Side-chain replacements in a minibinder against a DUF2007 protein

The target was a bacterial DUF2007 domain-containing protein: MGLLNYTTSISTEKTVNEIQSALAKAGARAVLHEYDGFGHVAALSFRIQTQFGEIAFRLPANIEAVKRILKKQALTGKIPRRYADDIDQATRTAWRILKDWLLAQSALIETGMATVEQVFLPYAQNASGLTLYEALIEKKFAGLALPAPKDSKVVRLQEAGA

The starting minibinder was: MKYRRFTITLFRDDDDDDGDDLRITFEIPEDGRLVIVVDDDDEDRDDFDVRLPDGSVYELDRDELAEMYAFLDLANR

Co-folded model of the target and the binder:
């Protein structure tokens, strides 16, 4: 019902340490935390050696997005109202969500189910610091997005050929 | 003046089990660049004294300095 991990009591410090340990296991020798203007971590950056050379990654951790959804859920009655303005809880929740995702990726890498460049591909940075995802957004996913049937009438899809 | 704040954690886990990660916090002006001063404290050793604008000093080895340069290069963009 509520956002994943919205009740966590685990400190942000403990969660950050778990994240850094997972990145170290994945091959990072250092992690950079970038803070926003409110003093919260906005992004994690790290570099990992791959079969194609060293690749830098930037992984956004957007606490403000979590804060906004917890407030909305609290005000609409999905979760207790005490969460509406609890920035400390929003911070713990955001980091716990990110940690869960990173630990899962770390496990995929450790088992060989995926490569590091595969799991972090959207966050891989080019020489100007733009991630692959940001570059694709800038081009509106040209070359990946399927063409819209723009000059045709709107057709109700039926089981085509099947 | 507005600043972008960063913390770099340099992993120092080695085989003696007493390694502590080094954490360095620094700020970069939004309209400027961070300038650090690097003094080669011992030319026969791979140790560097890195001084930040706030006056703090950190002793880094060559690999750690390279990591710091890589992140500063990205952060200064």
């Amino acid at each position: 019902m509520g956002l994943l991990n919205y009740t966590t009591s685990i400190s942000t410090e403990k969660t950050v340490n778990e994240i850094q340990s997972a990145l170290a296991k994945a091959g990072a020798r250092a992690v950079l935390h970038e803070y926003d203007g409110f003093g919260h971590v906005a992004a994690l950056s790290f570099r990992i050696q791959t079969q194609f050379g060293e690749i830098a990654f930037r992984l956004p951790a957007n606490i403000e997005a979590v804060k906004r959804i917890l407030k909305k859920q609290a005000l609409t009655g999905k979760i207790p109202r005490r969460y509406a303005d609890d920035i400390d809880q929003a911070t713990r929740t955001a980091w716990r969500i990110l940690k869960d995702w990173l630990l899962a990726q770390s496990a995929l890498i450790e088992t060989g189910m995926a490569t590091v460049e595969q799991v972090f591909l959207p966050y891989a940075q080019n020489a100007s610091g733009l991630t692959l995802y940001e570059a694709l957004i800038e081009k509106k996913f040209a070359g990946l997005a399927l063409p819209a049937p723009k000059d045709s009438k709107v057709v109700r899809l039926q089981e085509a050929g099947a | 003046m507005k600043y972008r704040r960063f913390t770099i954690t340099l992993f120092r886990d080695d085989d003696d089990d007493d390694g502590d990660d080094l954490r360095i916090t620094f700020e970069i002006p939004e309209d400027g660049r961070l300038v650090i001063v690097v003094d080669d404290d011992d030319e026969d050793r791979d140790d560097f004294d890195v001084r930040l604008p706030d006056g703090s000093v950190y002793e880094l080895d060559r690999d750690e300095l390279a990591e710091m340069y890589a992140f500063l290069d990205l952060a200064n963009r």

All structures and binding outcomes described here were predicted, and none was measured.

The first step changed binder threonine 7 to serine and phenylalanine 71 to leucine. Thr7, in the first strand, had paired backbones with target His33 and hydrogen-bonded to Tyr35, while Phe71, in the helix, had covered target Ala30, Val31, Leu32, Ser45 and Phe46. The modelled interface improved, and this design became the reference, the basis for further replacements and comparisons. Ser7 kept the pairing but lost the bond to Tyr35. Leu71 lay against target Ala30, Leu32, Phe46 and Arg47, and binder Ile8 and Leu74 reached target Leu32 and Ala56, respectively. Smaller side chains may have let their neighbours settle closer.

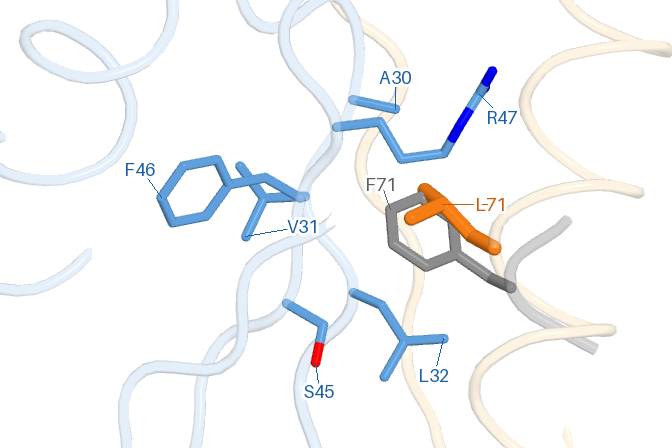
Phenylalanine 71 (gray) to leucine (orange), with target Ala30, Leu32, Phe46 and Arg47 in blue. Only one of the repeated predictions is pictured each time, with dashes for its possible hydrogen bonds; the description keeps to bonds found in a majority of the models.

Next came serine 7 to tyrosine and arginine 77 to histidine. Ser7 had rested on target His33 and Tyr35, and Arg77 had hydrogen-bonded to the backbone of target Asn126 and touched Ala127. The predicted effect was negative, so both were dropped. Tyr7 reached no new partner, His77 touched only target Ser128, and binder Arg23 lost a hydrogen bond to target Tyr35. Histidine was perhaps too short to replace arginine's backbone bond.

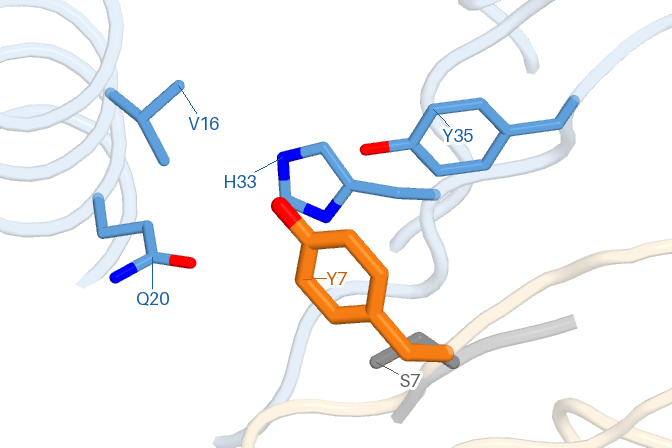
Serine 7 to tyrosine, beside target His33 and Tyr35.

The third step changed leucine 71 to glutamate and leucine 74 to isoleucine. Leu71 had occupied the patch around target Leu32, with Leu74 against target Arg47 and Ala56. Predicted affinity decreased, and the leucines stayed. Glu71 formed a salt bridge with Arg47 but left target Phe46, while Ile74 lost Ala56. The bridge may not have repaid the cost of putting a charge on a largely nonpolar surface.

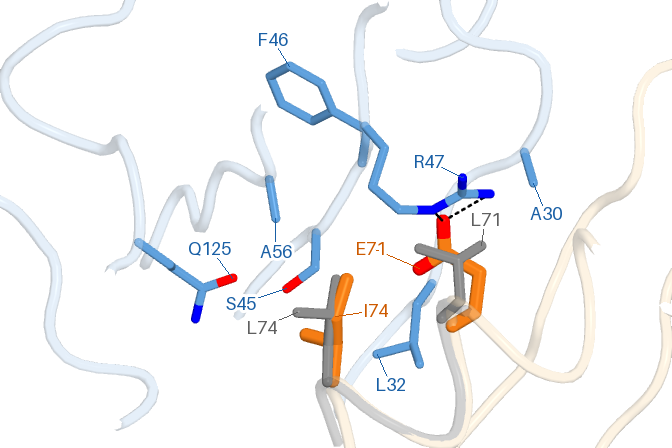
Leucine 71 to glutamate and leucine 74 to isoleucine, with target Leu32, Arg47 and Ala56.

Serine 7 to isoleucine was then paired with glutamate 67 to leucine. Ser7 had touched target His33 and Tyr35, and helical Glu67 had formed salt bridges with target Arg29 and Arg47. The modelled interaction got weaker, and the reference stood. Ile7 kept its backbone pairing but no longer packed against His33, and Leu67 merely touched Arg29. Losing the negative charge between these arginines was a plausible cause.

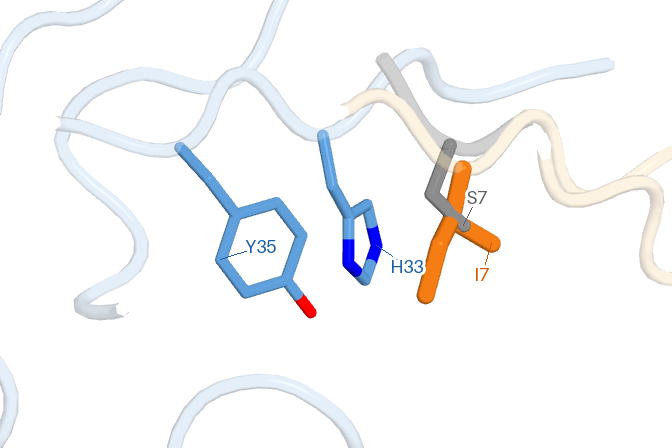
Serine 7 to isoleucine, with target His33 and Tyr35.

The fifth step took leucine 71 to lysine and arginine 77 to lysine. The old residues had met the target's Leu32 patch and its loop at Asn126 and Ala127, respectively. The modelled interface deteriorated sharply, and the pair was discarded. No reliable pose emerged, so contacts could not explain the result, though a positive charge on a nonpolar patch beside target Arg47 was probably unfavorable.

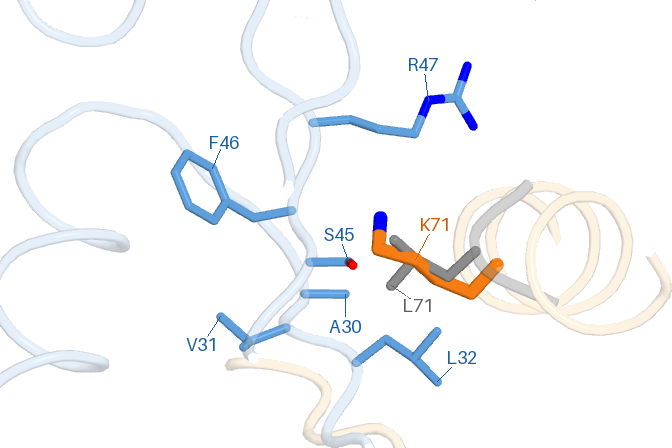
Leucine 71 to lysine, with target Ala30, Leu32 and Arg47.

Arginine 5 to tryptophan came with glutamate 67 to tyrosine. Arg5 had leaned on target Tyr35 from the first strand, and Glu67 had bridged target Arg29 and Arg47. This variant was expected to be a far weaker binder and was set aside. Its placement on the target was too uncertain to read, leaving added bulk and lost salt bridges only as possible reasons.

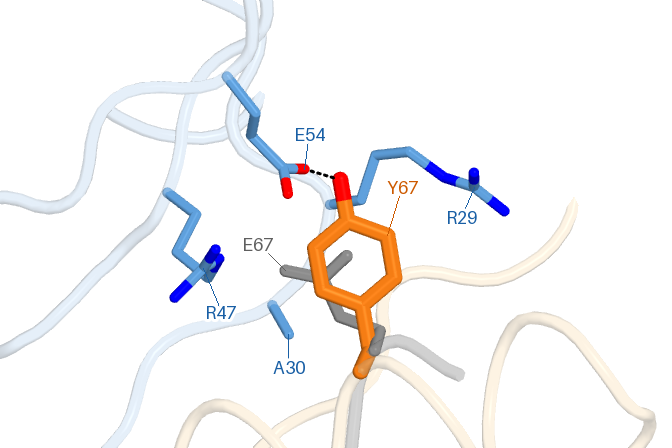
Glutamate 67 to tyrosine, near target Arg29, Arg47 and Glu54.

The seventh step changed phenylalanine 6 to leucine and isoleucine 8 to phenylalanine. Both strand residues had touched target Leu32, and Phe6 also target Glu34. Predicted affinity decreased, so neither was kept. Leu6 held only Glu34, Phe8 moved to target Ala30, and binder Leu74 lost target Ala56. Despite gains elsewhere, including a hydrogen bond from binder Arg5 to target Gly39, the strand's lost packing on Leu32 may have mattered more.

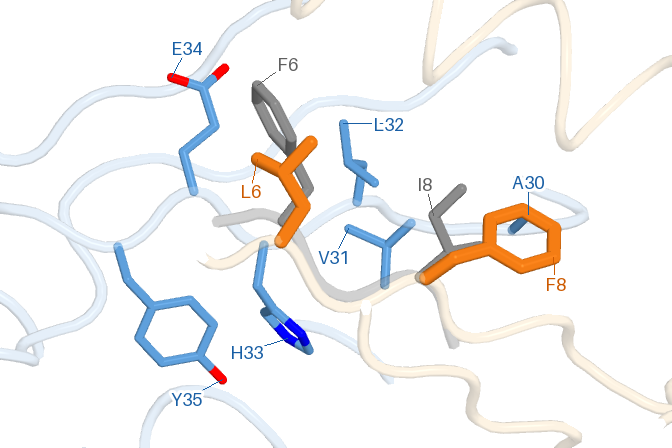
Phenylalanine 6 to leucine and isoleucine 8 to phenylalanine, with target Ala30, Leu32 and Glu34.

Phenylalanine 11 to leucine and arginine 23 to proline followed. Phe11, in a loop, had touched target Gln20, Ala24 and Ala28 through Val31, pairing backbones with Arg29. Arg23, in the second strand, had hydrogen-bonded to target Tyr35. The predicted effect was about neutral, and the reference remained. Leu11 reproduced the ring's contacts, suggesting that aromaticity was unnecessary. Pro23 made no lasting contact, but binder Ser7 gained a bond to Tyr35, possibly compensating.

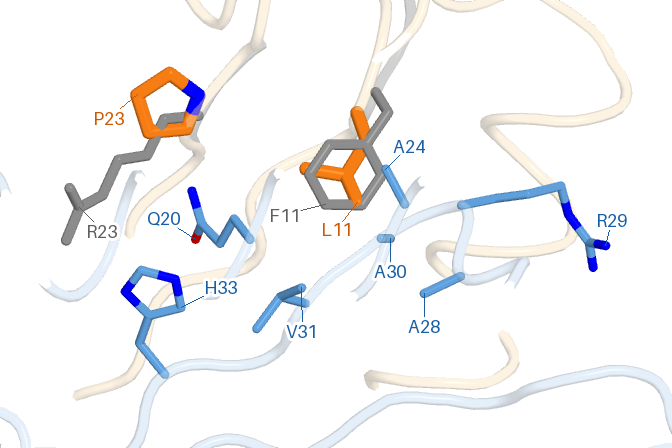
Phenylalanine 11 to leucine and arginine 23 to proline, with target Gln20, Ala24, Arg29 and His33.

The ninth step combined arginine 5 to asparagine with glutamate 67 to methionine. Arg5 had touched target Tyr35, and Glu67 target Arg29, Ala30 and Arg47. The modelled interaction got weaker, and neither replacement survived. Asn5 gained backbone pairing with Tyr35, whereas Met67 only lay against Arg29. The missing salt bridges again seemed the likelier cause.

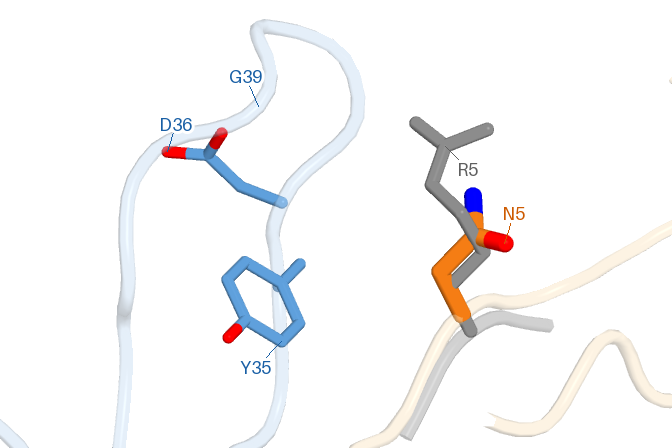
Arginine 5 to asparagine, with target Tyr35, Asp36 and Gly39.

Then came lysine 2 to arginine and phenylalanine 11 to isoleucine. Lys2 had no regular partner on the target, while Phe11 had spread across the surface around target Ala24 and Arg29. Predicted affinity increased, making this the new reference. Arg2 stayed free, and Ile11 kept the backbone pairing but touched just target Ala24, Arg29 and Ala30. Binder Ser7 and Thr9 gained hydrogen bonds to target Tyr35 and His33, respectively, although some packing elsewhere was lost. The compact isoleucine may have let the strand sit differently, but its effect was not isolated.

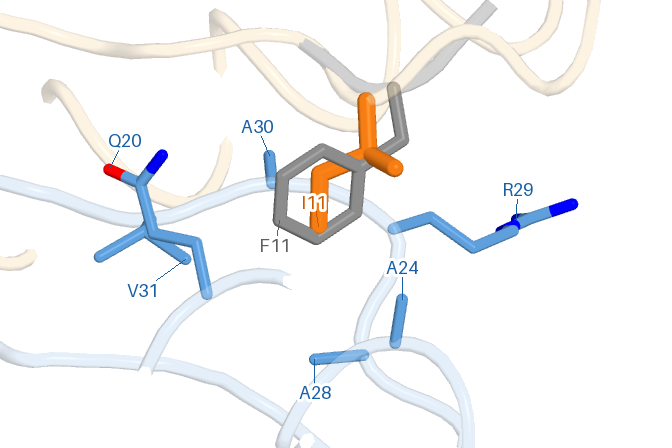
Phenylalanine 11 to isoleucine, with target Ala24, Arg29 and Ala30.

The eleventh step changed aspartate 13 to proline and aspartate 20 to arginine, at loop positions without persistent target contacts. The modelled interface was essentially unchanged, and the pair was not adopted. Neither new residue engaged the target, which probably explained the tolerance.

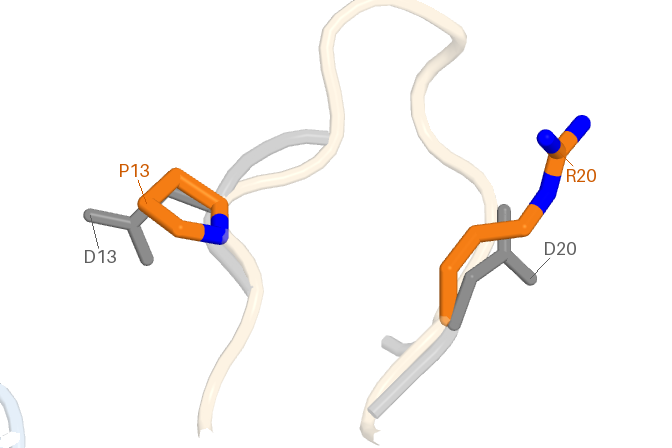
Aspartate 13 to proline and aspartate 20 to arginine, with no target residue near enough to draw.

Isoleucine 11 to serine was tried with glutamate 67 to leucine. Ile11 had touched target Ala24, Arg29 and Ala30, and Glu67 had paired with target Arg29 and Arg47. The predicted effect was strongly negative, and the reference held. Ser11 kept its backbone bond but lost the alanines, and Leu67 lay against the arginines without salt bridges. The side-chain hydrogen bonds of binder Ser7 and Thr9 also disappeared. Removing nonpolar packing and charge pairing together probably undermined this end of the interface.

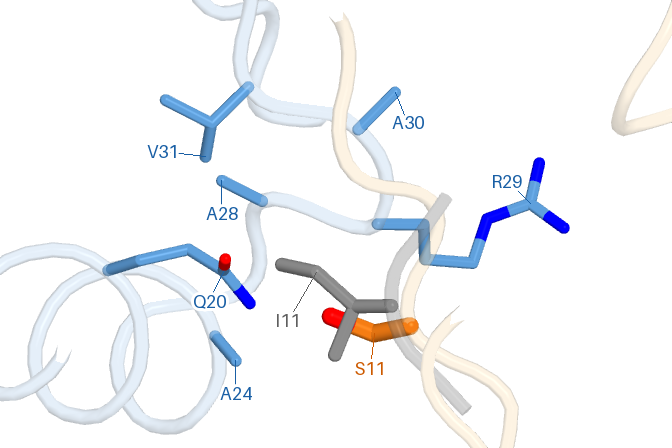
Isoleucine 11 to serine, with target Ala24, Arg29 and Ala30.

The thirteenth step changed aspartate 41 to serine in a loop and methionine 68 to phenylalanine in the helix. Neither old residue had consistently touched the target. The modelled interaction got stronger, and both replacements entered the reference. The new residues also lacked stable contacts, yet binder Arg5 regained backbone pairing with target Tyr35, Phe6 returned to target Glu34, and Ile8 to target Leu32. Some packing on target His33 and Arg47 was lost. An indirect effect through the binder's fold was possible, though the contacts did not establish it.

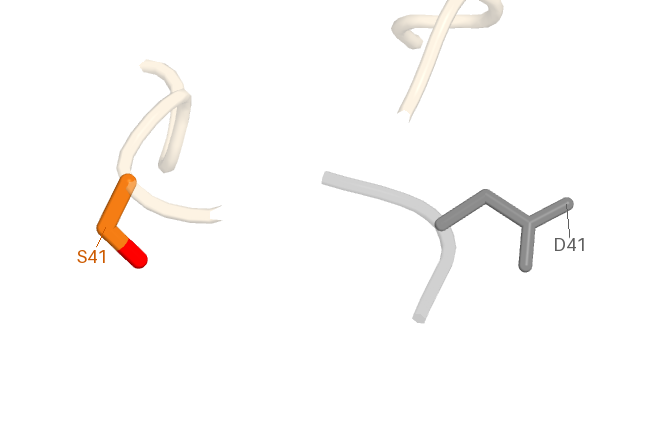
Aspartate 41 to serine, with the old binder laid onto the new pose and no target residue nearby.

Aspartate 14 to glutamate and valine 37 to alanine also altered loop residues lacking regular target partners. Predicted affinity stayed about level, so the reference was retained. Neither new side chain engaged the target, and renewed packing of binder Ser7 against target His33 apparently counted for little.

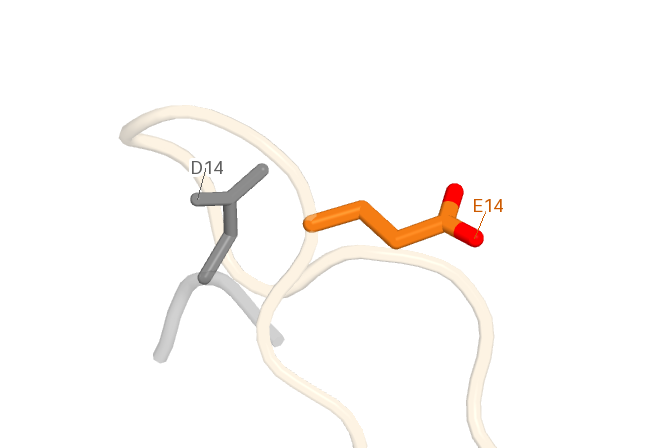
Aspartate 14 to glutamate, with the old binder overlaid on the new pose and no target residue nearby.

The fifteenth step took arginine 23 to threonine and glutamate 30 to valine. By then Arg23 only grazed target Asn17, Gln20, His33 and Tyr35, and binder Glu30, in a loop, had no lasting contact. The modelled interaction hardly changed, and neither was carried forward. Both new residues lacked stable partners, suggesting that the arginine's glancing contacts were dispensable.

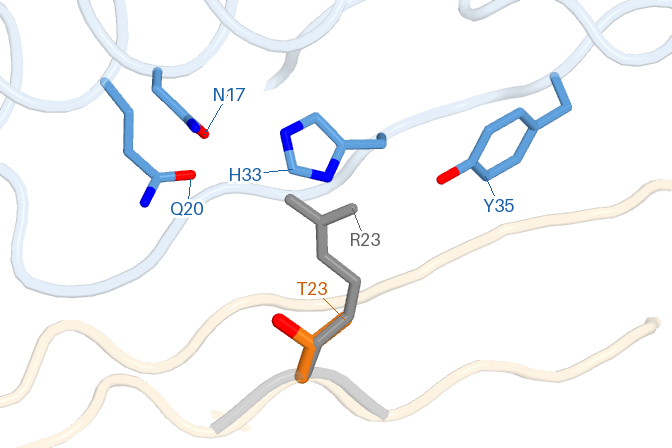
Arginine 23 to threonine, with target Asn17, Gln20, His33 and Tyr35.

Glutamate 27 to leucine, in the second strand, accompanied aspartate 42 to proline, in a loop. Neither position had held on to the target. The modelled interface deteriorated, and the pair was rejected. The new residues stayed free, but binder Phe6 lost target Glu34 and binder Ile8 lost target Leu32, perhaps through a shift in the binder's fold.

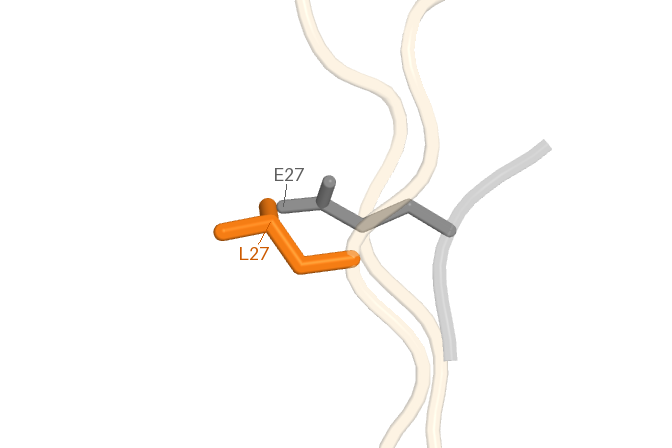
Glutamate 27 to leucine, with no target residue close enough to show.

The seventeenth step paired arginine 23 to threonine with aspartate 39 to alanine. Arg23 had brushed the target around His33 and Tyr35, while binder Asp39, in a loop, had no regular contact. The variant was expected to be a weaker binder and was not kept. Neither new residue engaged the target, so contacts offered no explanation. Because Thr23 had been tolerated earlier, Ala39 was the likelier cause, though it was never tested alone.

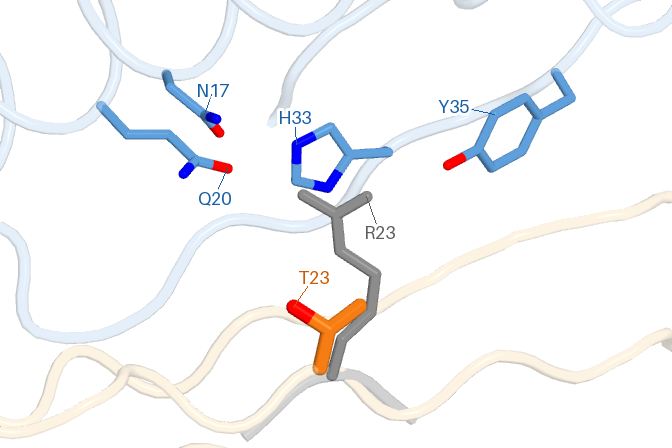
Arginine 23 to threonine, beside target Asn17, Gln20, His33 and Tyr35.

The best design overall came from the thirteenth step and was expected to be a far stronger binder than the start. It carried Arg2, Ser7, Ile11, Ser41, Phe68 and Leu71.

Its sequence was: MRYRRFSITLIRDDDDDDGDDLRITFEIPEDGRLVIVVDDSDEDRDDFDVRLPDGSVYELDRDELAEFYALLDLANR

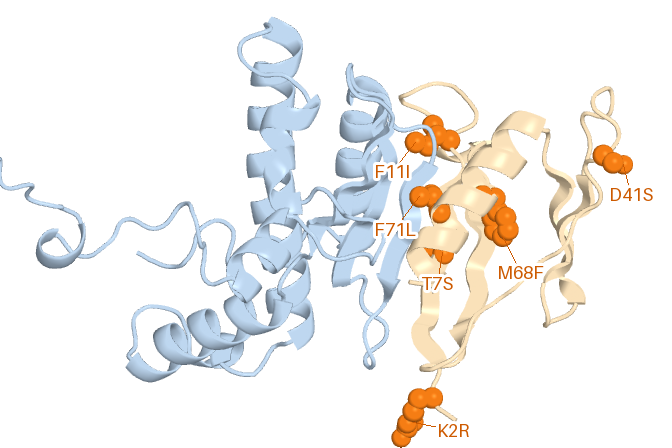
The whole final complex, with the target pale blue, the binder pale orange and side chains that differ from the start as orange spheres.

For this target, the predictions favored a binder segment whose positions 5, 7, 9 and 11 paired backbones with target Tyr35, His33, Val31 and Arg29. The preferred design had small hydroxyl side chains at 7 and 9 for hydrogen bonding, phenylalanine at 6 and isoleucine at 8 over target Leu32, and a compact hydrophobic residue at 11 against target Ala24 and Ala30. On the binder's helix, the predictions favored glutamate at 67 between target Arg29 and Arg47, leucine at 71 on the nonpolar patch, and leucine at 74 against target Ala56. Beyond it, arginine at 77 reached the backbone of target Asn126 and Ala127.

The predictions disfavored designs with an uncharged residue at 67, a charge at 71, a bulky residue at 7 or serine at 11, and positions away from the interface were not always neutral. Since replacements always came in pairs, each preference for a single position remained an inference.